# Shaping a nanobody interface against ferredoxin

The starting design is a nanobody whose three binding loops, CDR1, CDR2 and CDR3, rest against a largely helical, highly charged face of the target, ferredoxin. All structures and outcomes here come from a computational model, so they are plausible but untested by experiment.

Target sequence: MNQQYQDCLEACKKCLEACNHCFDACLSEEDVKMMADCIRSDRECADACAFAITAMQSNSPHVREICGLCAEICEACADECAKHDHDHCQHCAEACRKCAEECRKMAV

Starting nanobody: EVQLVESGGGLVQPGGSLRLSCAASGFAVFAYRRAWFRQAPGKEREFVAESRYFGRTDYGASVVGRFTMSRDDSKNTVYLQMNSLRAEDTAVYYCAATYRDGGEIIPAYWGQGTLVTVSS

Residues are numbered sequentially along each chain, not by an antibody scheme. In CDR1, F27, F30 and Y32 lie against the target, while A28 forms a backbone hydrogen bond with target A107. Binder R33 makes salt bridges to target E75 and D79. CDR2 meets target E72 through R52 and F54, and CDR3 sets Y99 against target R104 and R100 against target E75.

Each variant is built on, and compared with, the best design so far, called the baseline.

## CDR1 near the target's C-terminus

Binder F27 rests on target V108. What does the smaller side chain of F27V do?

Result: Computed binding is about the same, and F27 stays. Valine still meets V108, while binder A28 gains contact with target A107 and binder G26 loses its hydrogen bond to target R64. A modest hydrophobic group seems sufficient here.

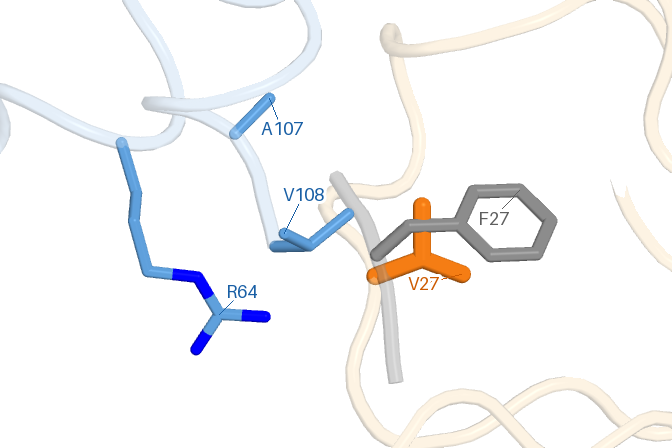
F27V near target R64, A107 and V108, with the old side chain gray, the new one orange and target residues blue. In every panel, a dashed line is a polar contact in that particular model; the text follows the consensus of the predictions, so the two can differ.

The backbone of binder G26 hydrogen-bonds to target R64, and binder D101 grazes target R97. What happens with G26D and D101E together?

Result: Computed binding goes down sharply, and neither swap is kept. The model cannot place the nanobody reliably. Losing glycine's backbone freedom may outweigh any attraction between acids and arginines, but the effects of the swaps cannot be separated.

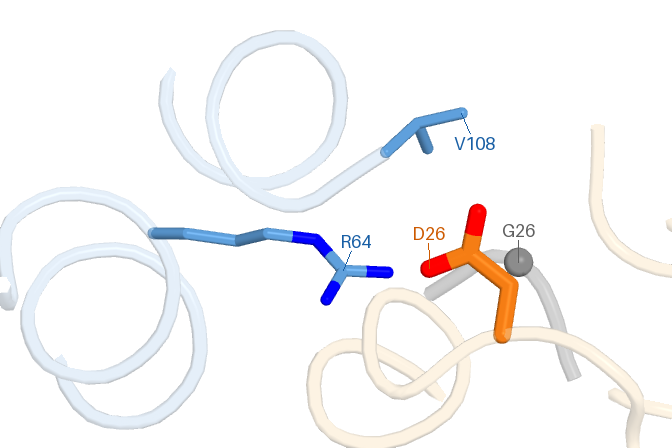
G26D, overlaid on the earlier design's pose, with target R64 and V108.

## Along CDR3

Binder Y109 only brushes target V108. How does Y109L fare?

Result: The swap is expected to reduce affinity greatly, so tyrosine remains. No dependable binding arrangement emerges. So faint a contact does not explain the loss; the tyrosine may instead support the nanobody's own loops.

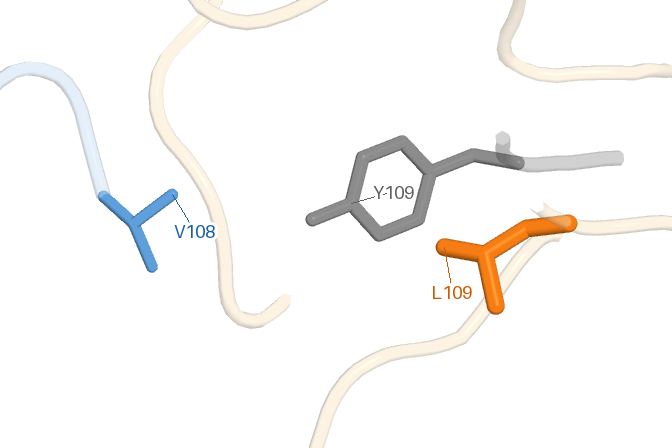
Y109L beside target V108.

Binder Y99 lies against target R104. What follows when Y99G removes its side chain?

Result: Computed binding falls steeply, and the baseline stands. The nanobody's position becomes uncertain. A ring offers a broad surface for arginine to lie on, and glycine probably both removes that support and loosens the loop.

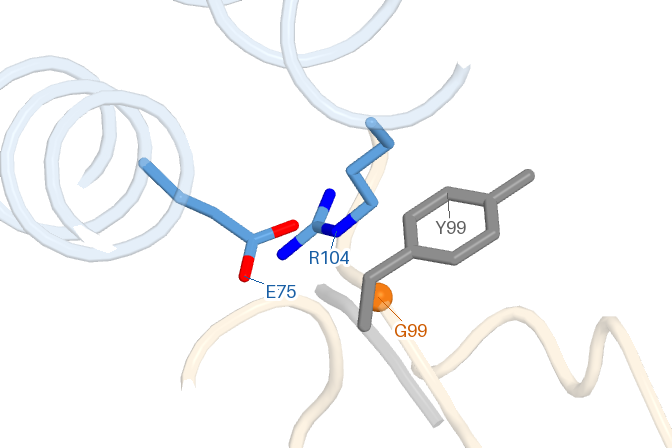
Y99G with target E75 and R104.

Binder G102 makes marginal contact with target D79 and R97. What is the effect of G102R?

Result: Computed binding goes up, and G102R joins the baseline. The new arginine lies against target R97, although both are positive, and binder G26 loses its hydrogen bond to target R64. Arginines can stack their flat ends, so the added contact may outweigh the repulsion.

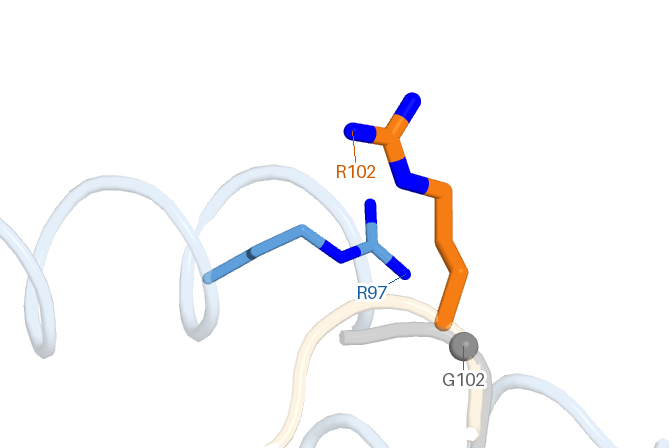
G102R next to target R97.

Binder Y109 sits at the fringe of the interface, just reaching target V108. What does the small, polar side chain of Y109T bring?

Result: Predicted affinity drops, and the swap is set aside. Threonine has no lasting contact with the target, and binder F27 loses its hold on V108. Together with the leucine variant, this suggests that the large tyrosine ring helps position nearby binder residues.

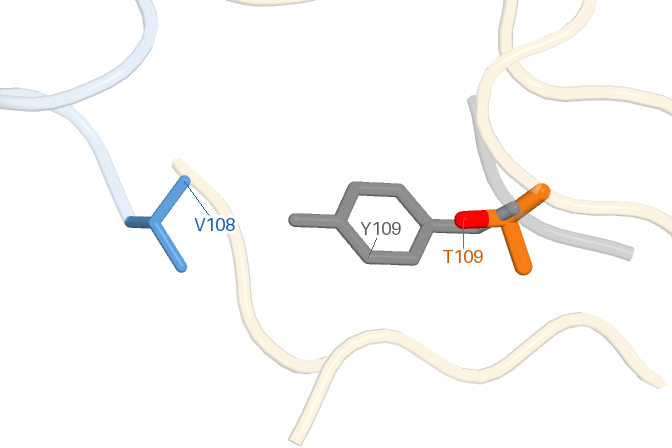
Y109T beside target V108.

## CDR1 against the helices

Binder F30 covers target G68 and L69. How does a polar ring, F30H, compare?

Result: This swap is expected to enhance affinity and is carried forward. Histidine keeps the L69 contact and now touches target E72, forming a hydrogen bond with it. A ring that can donate a hydrogen bond seems well suited to this border between nonpolar and acidic surface.

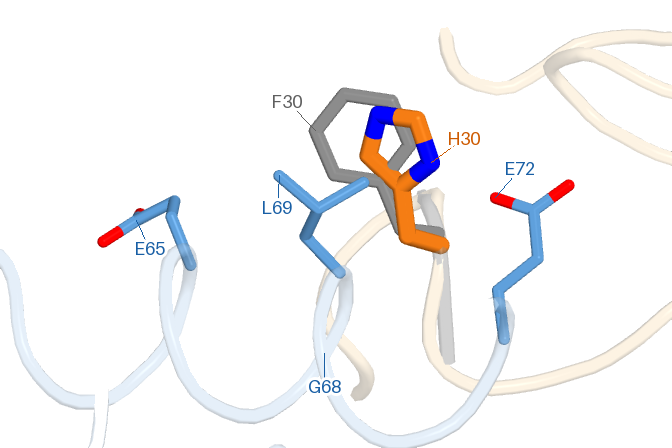
F30H among target E65, G68, L69 and E72.

Binder F27 leans on target V108. What happens when F27R puts a charge there?

Result: Computed binding goes far down, and F27 is retained. The model finds no convincing placement for the variant. Since valine is tolerated, the position probably needs hydrophobic character more than a ring, and nearby target R64 may also repel arginine.

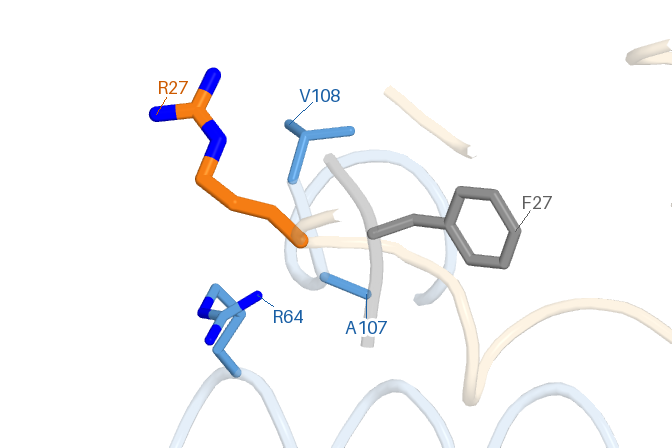
F27R with target R64, A107 and V108.

Binder A31 lightly touches target G68, A71, R104 and A107. What does removing its methyl group, A31G, do?

Result: A large loss of affinity is predicted, so alanine stays. Glycine keeps the same faint contacts, but the hydrogen bond from binder H30 to target E72 disappears. A more flexible backbone may hold the neighboring histidine less steadily.

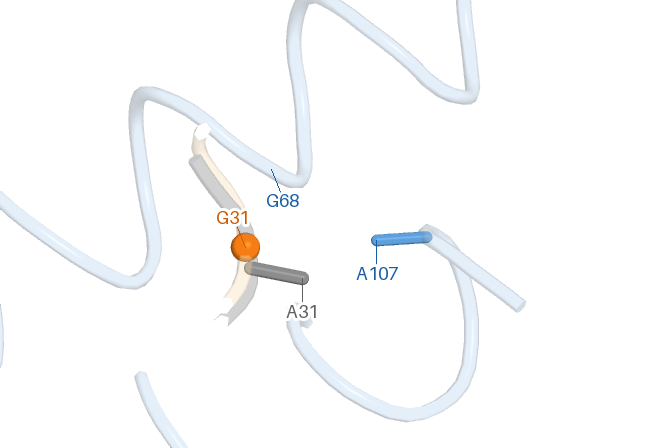
A31G near target G68 and A107.

What if A31T instead adds a branched side chain where alanine skims those same target residues?

Result: Computed binding goes down, and the baseline is unchanged. Threonine presses against target R104 and A107, and binder Y32 gains contact with target V108. Extra contact need not mean a better fit: threonine may crowd the site or bury its hydroxyl without a partner.

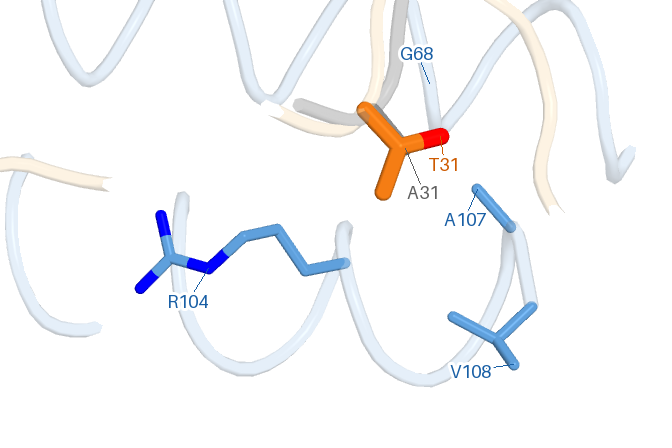
A31T with target G68, R104, A107 and V108.

## Around target E72 and R104

In the baseline, binder Y53 of CDR2 rests against target E72. How does Y53F, which removes the hydroxyl, perform?

Result: Predicted affinity hardly moves, and the swap is not adopted. A backbone hydrogen bond to E72 takes the place of the earlier packing. The tyrosine hydroxyl appears to contribute little.

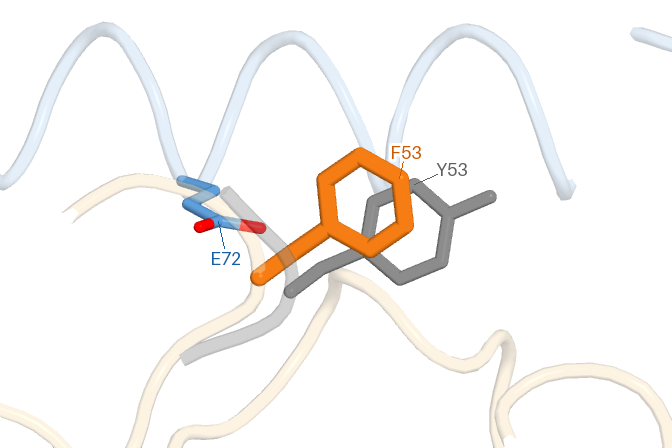
Y53F beside target E72.

Binder A31 lies just within reach of target G68, A71, R104 and A107. What comes of an aromatic ring there, A31Y?

Result: Computed binding plunges, and alanine is kept. The variant has no well-defined place on the target, probably because the ring cannot fit. With glycine and threonine also disfavored, alanine seems to balance small size with backbone stability.

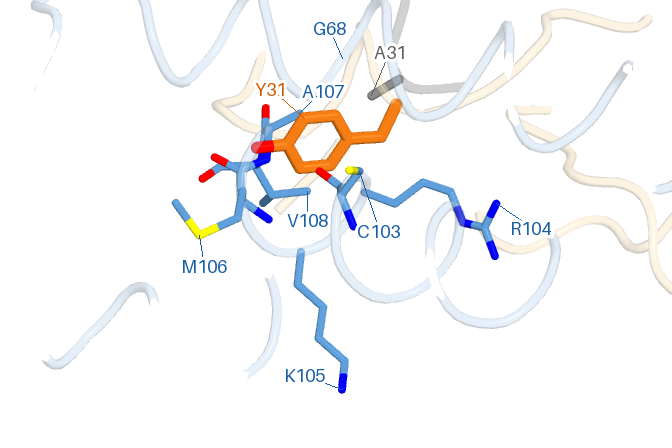
A31Y, overlaid on the earlier design's pose, with target G68 and C103 through V108.

The ring of binder Y99 contacts target R104. What changes with Y99H?

Result: Computed binding holds roughly level, and Y99 stays in the baseline. Histidine lies against R104 too. Set beside the glycine variant, this suggests that having a flat ring matters more than its exact size.

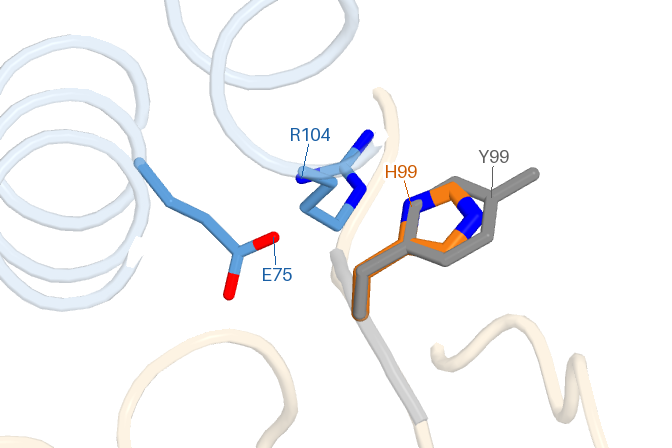
Y99H with target E75 and R104.

Binder Y32 sits against target R104, and binder Y53 against target E72. What do Y32F and Y53S do together?

Result: The pair is expected to enhance affinity, and both swaps enter the baseline. F32 keeps the R104 contact and also reaches target V108. S53 hydrogen-bonds to E72 through both backbone and side chain, and binder F54 settles against E72 again. Better nonpolar packing and better hydrogen bonding may each help, but neither swap is tested alone, so neither can take the credit.

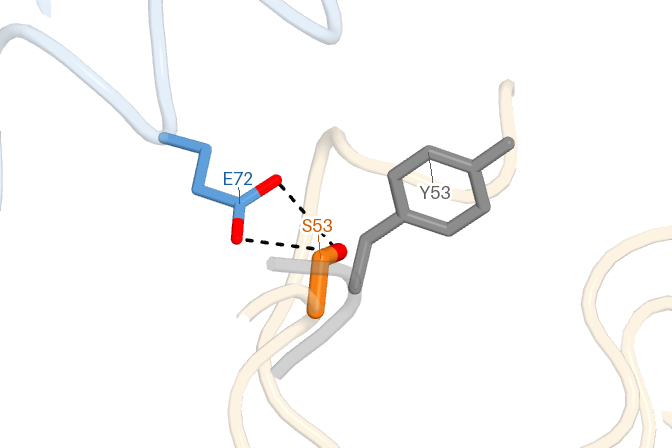
Y53S beside target E72.

Binder Y99 still rests on target R104. What is the effect of dropping its hydroxyl with Y99F?

Result: Expected affinity is essentially unchanged, so tyrosine is retained. Phenylalanine preserves the R104 contact, again pointing to the ring as the useful part. Binder S53 loses its hydrogen bonds to target E72 at no evident cost, a reason for caution about their importance.

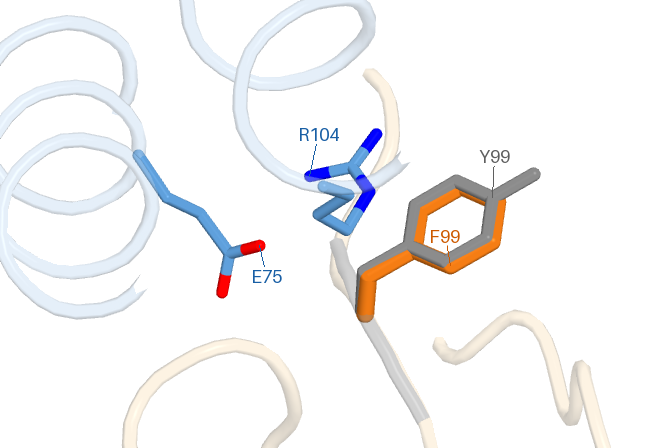
Y99F with target E75 and R104.

Binder F32 spans target R104 and V108. How does a branched aliphatic side chain, F32I, compare?

Result: Computed binding goes down by a wide margin, and F32 remains. The model no longer settles on a trustworthy complex. Tyrosine and phenylalanine both present a flat face to R104, so hydrophobicity without that shape is probably insufficient.

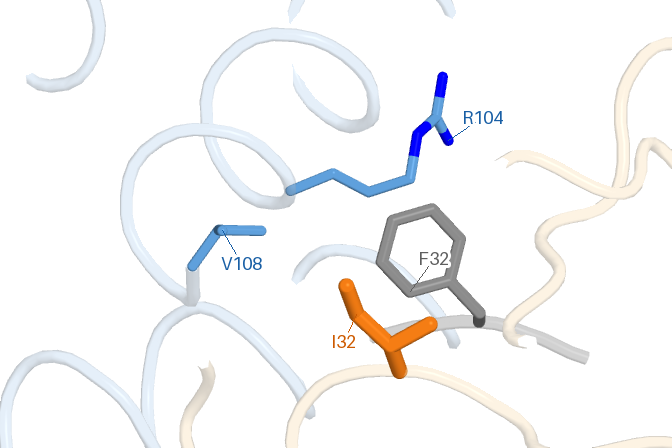
F32I near target R104 and V108.

## The whole interface

The best design carries F30H, Y32F, Y53S and G102R, and its computed binding is far above that of the starting nanobody.

Final nanobody: EVQLVESGGGLVQPGGSLRLSCAASGFAVHAFRRAWFRQAPGKEREFVAESRSFGRTDYGASVVGRFTMSRDDSKNTVYLQMNSLRAEDTAVYYCAATYRDRGEIIPAYWGQGTLVTVSS

The model places this design with confidence. Binder D101 now forms a salt bridge with target R97, which may ease the repulsion between R97 and binder R102. The starting salt bridge from binder R52 to target E72 is no longer among the contacts.

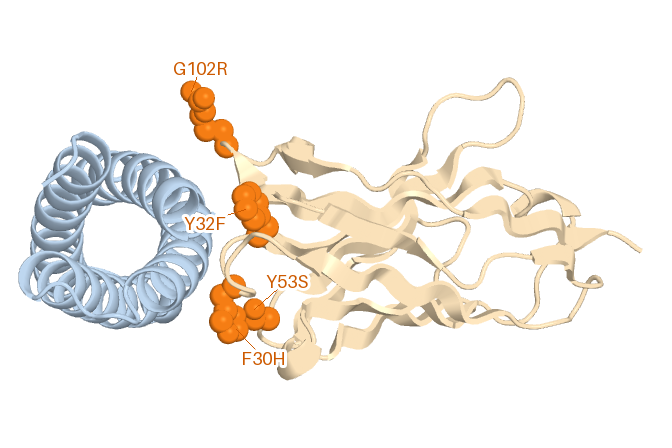
The final complex, with the target pale blue, the binder pale orange and side chains that differ from the start as orange spheres.

## What this target wants from a binder

The predictions favor flat rings against target R104. Phenylalanine at binder position 32 also reaches target V108, while tyrosine, histidine and phenylalanine serve about equally at 99. They also favor a hydrophobic side chain at binder 27, alanine at 31 and tyrosine at 109, although the latter two scarcely touch the target.

Along the acidic stretch, the favored design supplies hydrogen-bond donors and positive charge. Binder H30 bonds to target E72, as does S53, whose benefit is seen only alongside F32. Arginine at binder 102 adds packing against target R97 despite the like charge. Binder A28, R33, F54 and R100 contact the target in both the starting and final designs, with R33 pairing with target E75 and D79, but no variant tests them.

The predictions argue against stripping the ring from binder 32, 99 or 109, placing arginine at 27, making 31 smaller or larger, and combining G26D with D101E.